Client: The target is a VTC domain-containing protein: MMKTSPTPLSSLPAELERFEKITLEELKNSDAQLLNRKERKFLMTRAQFSELLTGLSGSYRVLEIDHSRMSRYSTDYYDTDSFLTYLQHHNGKANRFKLRVRHYLSSGDSYLEIKEKRNTGNTMKRRIPVEGDTKLSEPAPEAFLSSAFPYDYRAFHPVLTTDYTRVTLVARDHPERITFDLDLSFQTDECEYSYPDVVVGEIKHNCPLRQSPAGALLHTLGIRSTSFSKYCTGISLTRTQVKHNRFKKNLLLLDKLSRGGTCIC

The starting nanobody is: EVQLVESGGGLVQPGGSLTLSCAASGFTVSSYDMAWYRQAPGKKRELVAGIRRRGKTAYMDSVKGRFTISRDNAKNSVYLQMNSLRAEDTAVYYCATNGGTLDLPGMVWGQGTLVTVSS

Co-folded model of the target and the binder:
Amino acid sequence: MMKTSPTPLSSLPAELERFEKITLEELKNSDAQLLNRKERKFLMTRAQFSELLTGLSGSYRVLEIDHSRMSRYSTDYYDTDSFLTYLQHHNGKANRFKLRVRHYLSSGDSYLEIKEKRNTGNTMKRRIPVEGDTKLSEPAPEAFLSSAFPYDYRAFHPVLTTDYTRVTLVARDHPERITFDLDLSFQTDECEYSYPDVVVGEIKHNCPLRQSPAGALLHTLGIRSTSFSKYCTGISLTRTQVKHNRFKKNLLLLDKLSRGGTCIC
Amino acid sequence: EVQLVESGGGLVQPGGSLTLSCAASGFTVSSYDMAWYRQAPGKKRELVAGIRRRGKTAYMDSVKGRFTISRDNAKNSVYLQMNSLRAEDTAVYYCATNGGTLDLPGMVWGQGTLVTVSS
Repeated sequence: MMKTSPTPLSSLPAELERFEKITLEELKNSDAQLLNRKERKFLMTRAQFSELLTGLSGSYRVLEIDHSRMSRYSTDYYDTDSFLTYLQHHNGKANRFKLRVRHYLSSGDSYLEIKEKRNTGNTMKRRIPVEGDTKLSEPAPEAFLSSAFPYDYRAFHPVLTTDYTRVTLVARDHPERITFDLDLSFQTDECEYSYPDVVVGEIKHNCPLRQSPAGALLHTLGIRSTSFSKYCTGISLTRTQVKHNRFKKNLLLLDKLSRGGTCIC
Repeated sequence: EVQLVESGGGLVQPGGSLTLSCAASGFTVSSYDMAWYRQAPGKKRELVAGIRRRGKTAYMDSVKGRFTISRDNAKNSVYLQMNSLRAEDTAVYYCATNGGTLDLPGMVWGQGTLVTVSS
């Protein structure tokens, strides 16, 4: 008896039904004060995620798109043969870049994105819409990269795909957005690592985190912030020949939380 | 309701000029990066010009020196001045923005305005 892959999307946690919805249109009409935002990342179990949701329903609204509070994402990361941007992150370069194509699988939208981490701790993102099968040499990607990406894009090619299901919360009364990424997997042509029991939380904020109900509850639950990077973690897992000692703590945490994770290599 | 409405398209001879307008409602244009895109028949939609919320502009190479993007905050509008028009500039032109949430799907697009450059 063979079971078809992929793993079905996890059922919606009952806790999400308690949240007031926010529509995509409403969220896009809000103030743009999150454009130069600070980010804090957290790793937790599915059980901790459910507990967190129970405490947050009064303070946050949940994004609903096409009657779903959960959205499928797939991201293709690009790097050079020598893993230039991975190594810059690994080696602690403060001003660094990531190049990716992100697919919003429910809507069919895809975007070529440049993510820049600045010395100030702020993250800047730029993107253009692209087709799902885009090549960086096409005119629009080329124009975008020539104007906004500091490296020779022609040396860049897909090196890692990440897939996950996202829940988005928006604070009712201050400028804060939280994402939770479930069913995380990392894929290359040869390998797939899946983490169904791990949830990646990210708080995007312009105000001190001590003013965040989520920040307070994470602290109460003993969930500490981390410097987690999906890209660097995925490369560390799938490309054993590159150095990864700077990510060892996060890899150990991921392994500790991963009671049902799998590797197919 | 968030809307972008383009106007100013039409038929023009090579070497001519047009000014495209994009009237925004439901949000403040100075709070977002704004852009003009175009799509010729059978081709993919392409970025033409952009203006960042803080005012810096950028252009695709084929329109540099001929096209100028600008913004009028009092009228909540974005403009594209197109000079020295060529046949290859024939396309439907769209005003667009990502909005303030760059980790969500969907651009905000106008309906488009047709520019035809033909003798």

Consultant: All structures and binding effects here are model predictions, so experiments might show something different.

Client: Numbering each chain sequentially, what does R54E in the binder's CDR2 do?

Consultant: It far outperforms the start in silico and becomes the template for further swaps. R54 has no steady partner, whereas E54 forms a salt bridge with target R126. An acid probably suits this positively charged patch better.

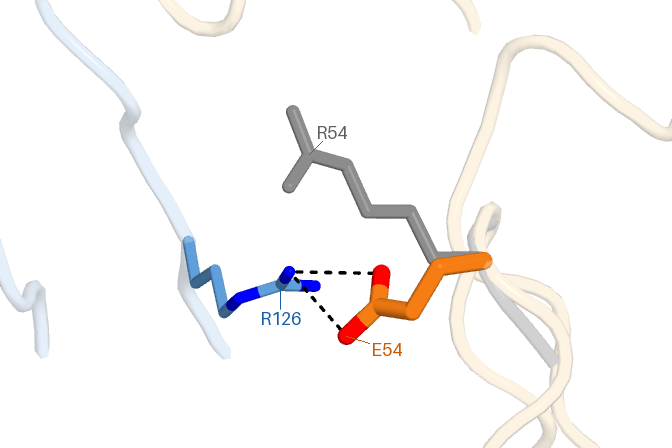
R54E beside target R126, with the old binder overlaid on the new pose, the old side chain gray, the new one orange and target residues blue. Here and below, any dashes link polar atoms that lie close in one sampled model; the text follows the consensus of the predictions, so the two can differ.

Client: And N98W in CDR3?

Consultant: That design underperforms the template. N98 lies against target R127 and hydrogen-bonds to its backbone and side chain. Tryptophan trades those bonds for packing against target I128 and F144, apparently a poor exchange.

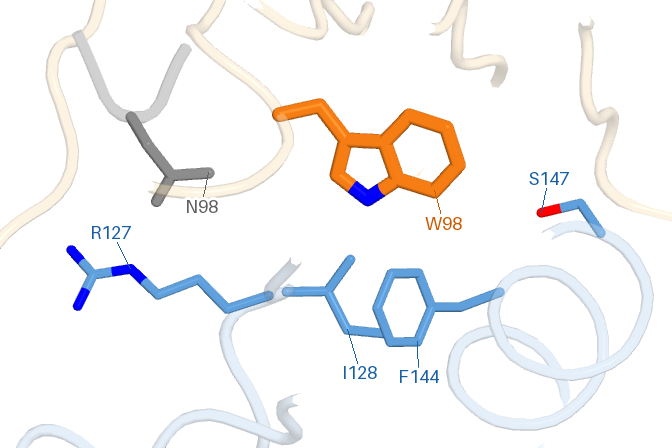
N98W near target R127, I128, F144 and S147, with the old binder overlaid.

Client: What if N98W comes with P105A, also in CDR3?

Consultant: The pair underperforms by a wide margin. In the template, P105 nestles against target L24, Y104 and D109. This design has no reliably predicted pose, so its contacts cannot be read.

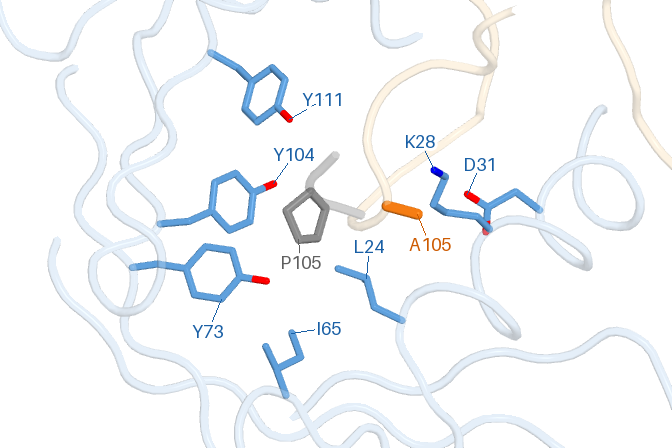
P105A near target L24, K28, I65 and Y104.

Client: How about N98Q?

Consultant: It underperforms in silico. Glutamine keeps the same kinds of contact with target R127, so these don't explain the result. Its extra length may shift the loop, as binder D103 stops packing against target K204.

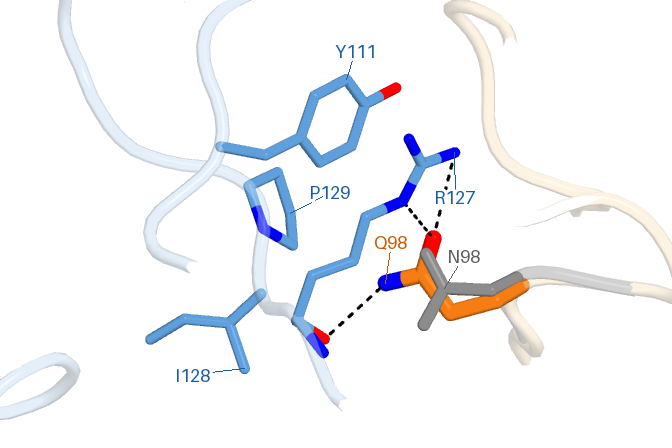
N98Q with target Y111, R127, I128 and P129.

Client: And Y32D in CDR1 together with N98W?

Consultant: This design greatly underperforms the template. W98 again leaves target R127 for I128 and F144, while D32 loses the tyrosine's contact with target L35. N98W alone costs less, which suggests that the aromatic ring contributes.

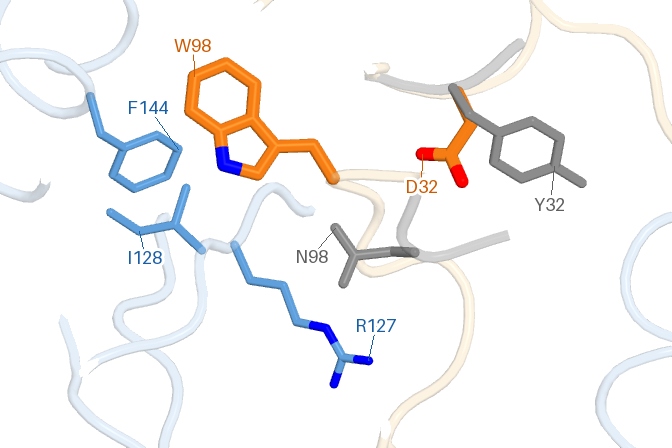
Y32D and N98W with target R127, I128 and F144, the old binder overlaid.

Client: What does P105A do alone?

Consultant: It underperforms heavily, leaving no dependable pose even with N98 intact. Proline's ring fits against target L24, Y104 and D109, and its backbone bonds to target K28. Alanine probably gives up both packing and the stiffness that shapes the loop.

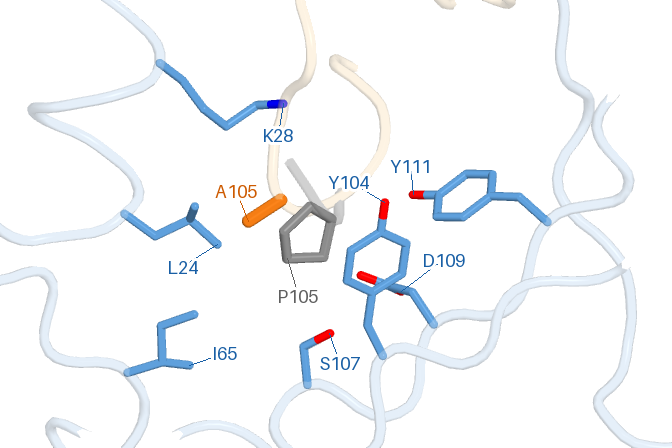
P105A laid onto the earlier pose, near target L24, K28, Y104 and D109.

Client: What about G99D with D103E in CDR3?

Consultant: Together they outperform the template in silico, and both are kept. D103 forms salt bridges with target R37, K125 and K204. In a shifted pose, the longer E103 pairs with target R100, R102, K125 and R166, and its backbone bonds to target Y73 and Y104. Position 99 only grazes the target before and after. Glutamate's reach into this basic cluster is a plausible cause, but the swaps aren't separated here.

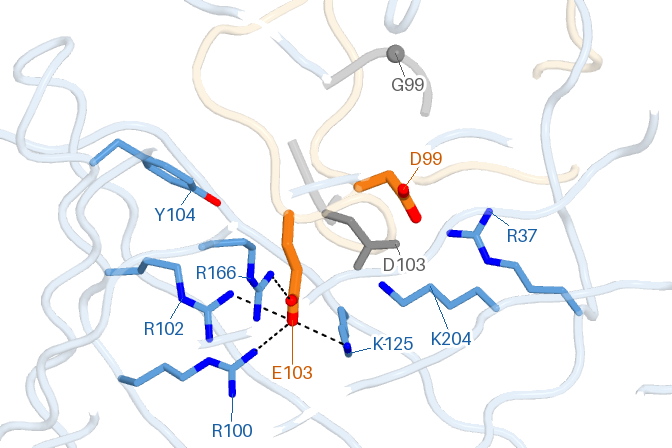
G99D and D103E with target R37, R100, R102, K125, R166 and K204.

Client: And E103R with P105L?

Consultant: They underperform severely, and no pose can be trusted. Arginine would put positive charge among the target's basic residues, and leucine removes the proline that sits against target L24, I65 and Y104. Either or both could be responsible.

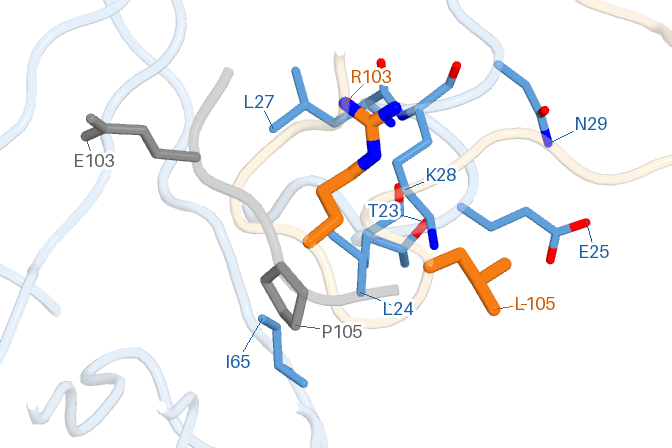
E103R and P105L laid onto the earlier pose, near target L24, L27, K28 and I65.

Client: How does R53L in CDR2 fare?

Consultant: It comes out about level, so the template stays. R53 rests against target M124, while leucine only brushes M124 and R126. That arginine's packing seems dispensable.

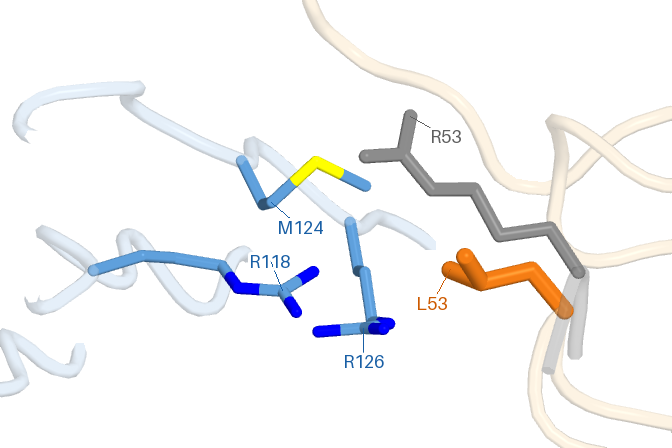
R53L with target R118, M124 and R126.

Client: What happens with T101G in CDR3?

Consultant: In silico, it underperforms by a long way. The backbone bond at 101 moves from target K204 to R37, and binder N98 and G100 lose their backbone pairing with target R127 and K125. Glycine's flexibility may unsettle this whole stretch.

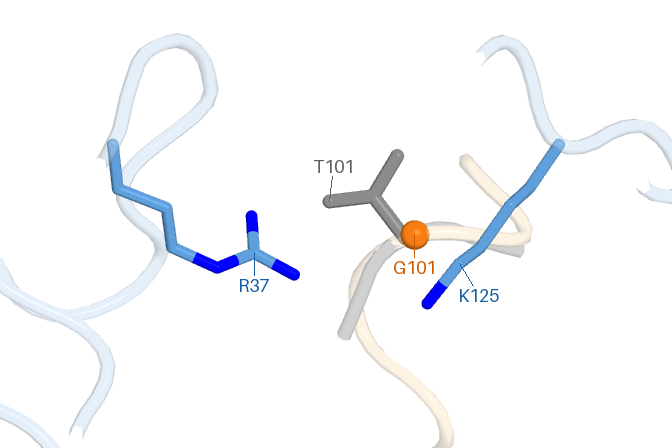
T101G with target R37 and K125.

Client: And V29I in CDR1?

Consultant: Performance is essentially unchanged, and the template keeps valine. Neither side chain makes lasting contact with the target, which probably explains the tolerance.

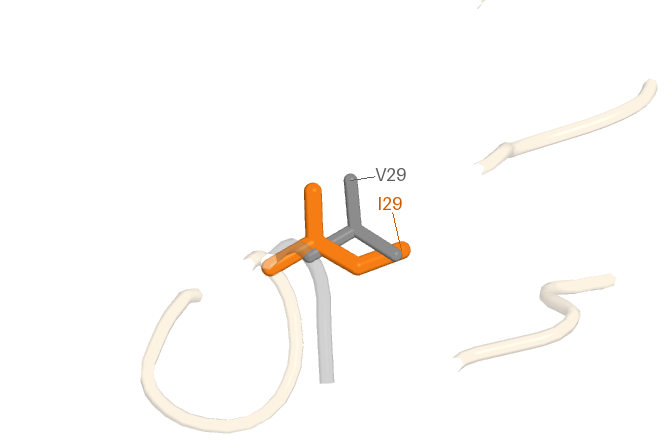
V29I, with no target residue near enough to draw.

Client: What about R52T in CDR2?

Consultant: This design outperforms the template and replaces it. R52 hydrogen-bonds to the backbone of target S147 but sits near the like charge of target R126. The small, neutral threonine only skims both. Binder E54 gains a salt bridge with target R118, and binder L47 and A58 settle against target A140 and A143. Relief from repulsion likely outweighs the lost bond.

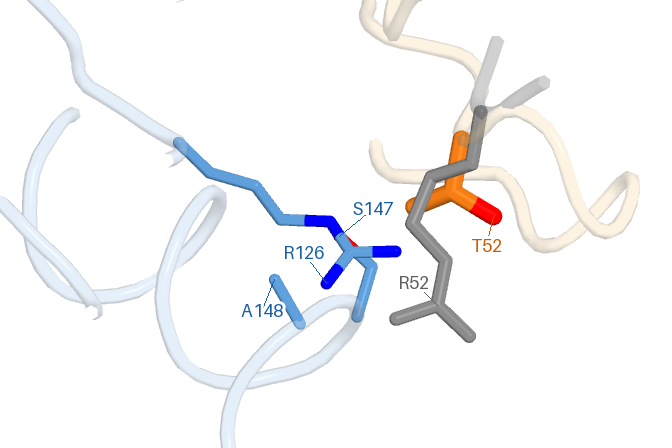
R52T with target R126, S147 and A148.

Client: And R53K combined with E103D?

Consultant: The combination underperforms in silico. K53 touches target M124 just as arginine does. The shorter D103 keeps its salt bridges with target R102 and K125 and adds K204, but loses R100 and R166. That again hints that reach matters, though R53K may share the blame.

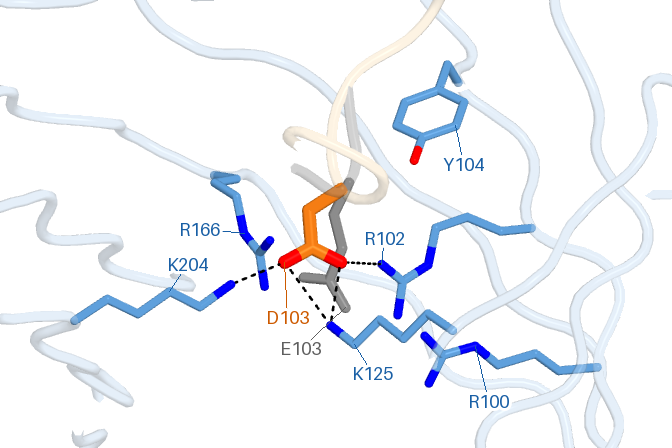
E103D with target R100, R102, K125, R166 and K204.

Client: How does T101L do?

Consultant: It underperforms the template. Leucine keeps the backbone bond that T101 now makes to target R177 and adds packing against target L34 and L35, yet binder N98 loses its backbone pairing with target R127. Glycine loses that pairing too, so threonine's branching near the backbone may help set the loop's shape.

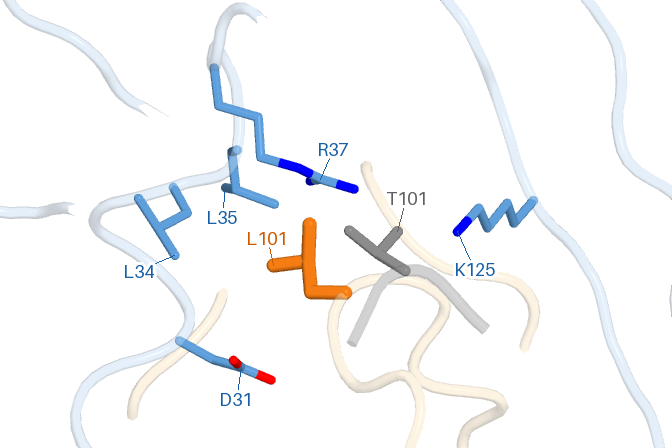
T101L with target D31, L34, L35, R37 and K125.

Client: Which design ranks highest overall?

Consultant: The one carrying R52T, R54E, G99D and D103E, which far outperforms the start in silico and has a confidently predicted interface: EVQLVESGGGLVQPGGSLTLSCAASGFTVSSYDMAWYRQAPGKKRELVAGITREGKTAYMDSVKGRFTISRDNAKNSVYLQMNSLRAEDTAVYYCATNDGTLELPGMVWGQGTLVTVSS

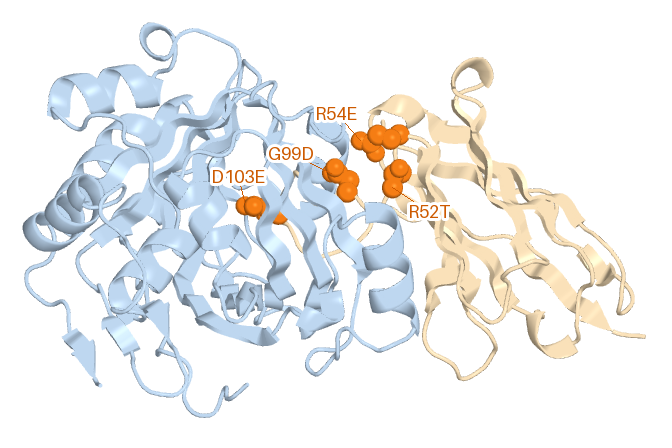
The whole final complex, with the target pale blue, the binder pale orange and side chains that differ from the start as orange spheres.

Client: So what does this target want from a binder?

Consultant: The predictions favor acids facing its basic patches: a long one at binder 103 for target R100, R102, K125 and R166, and another at 54 for target R118 and R126, with a small, neutral residue at 52.

They also favor a CDR3 that holds its shape against the target strand bearing K125 and R127, keeping binder N98, T101 and P105. Nonpolar contacts complete the modelled interface, with binder L104 against target L24 and L27, and binder M107 and Y37 against target P129. Binder Y32 seems worth keeping, while positions 29 and 53 tolerate isoleucine and leucine respectively.

For predicted binding, avoid arginine at 52 and 54, and probably a shorter or positive side chain at 103. Avoid enlarging 98, putting glycine or leucine at 101, or replacing the proline at 105. Extra hydrophobic contact appears not to pay when it disturbs the loop's hydrogen bonds.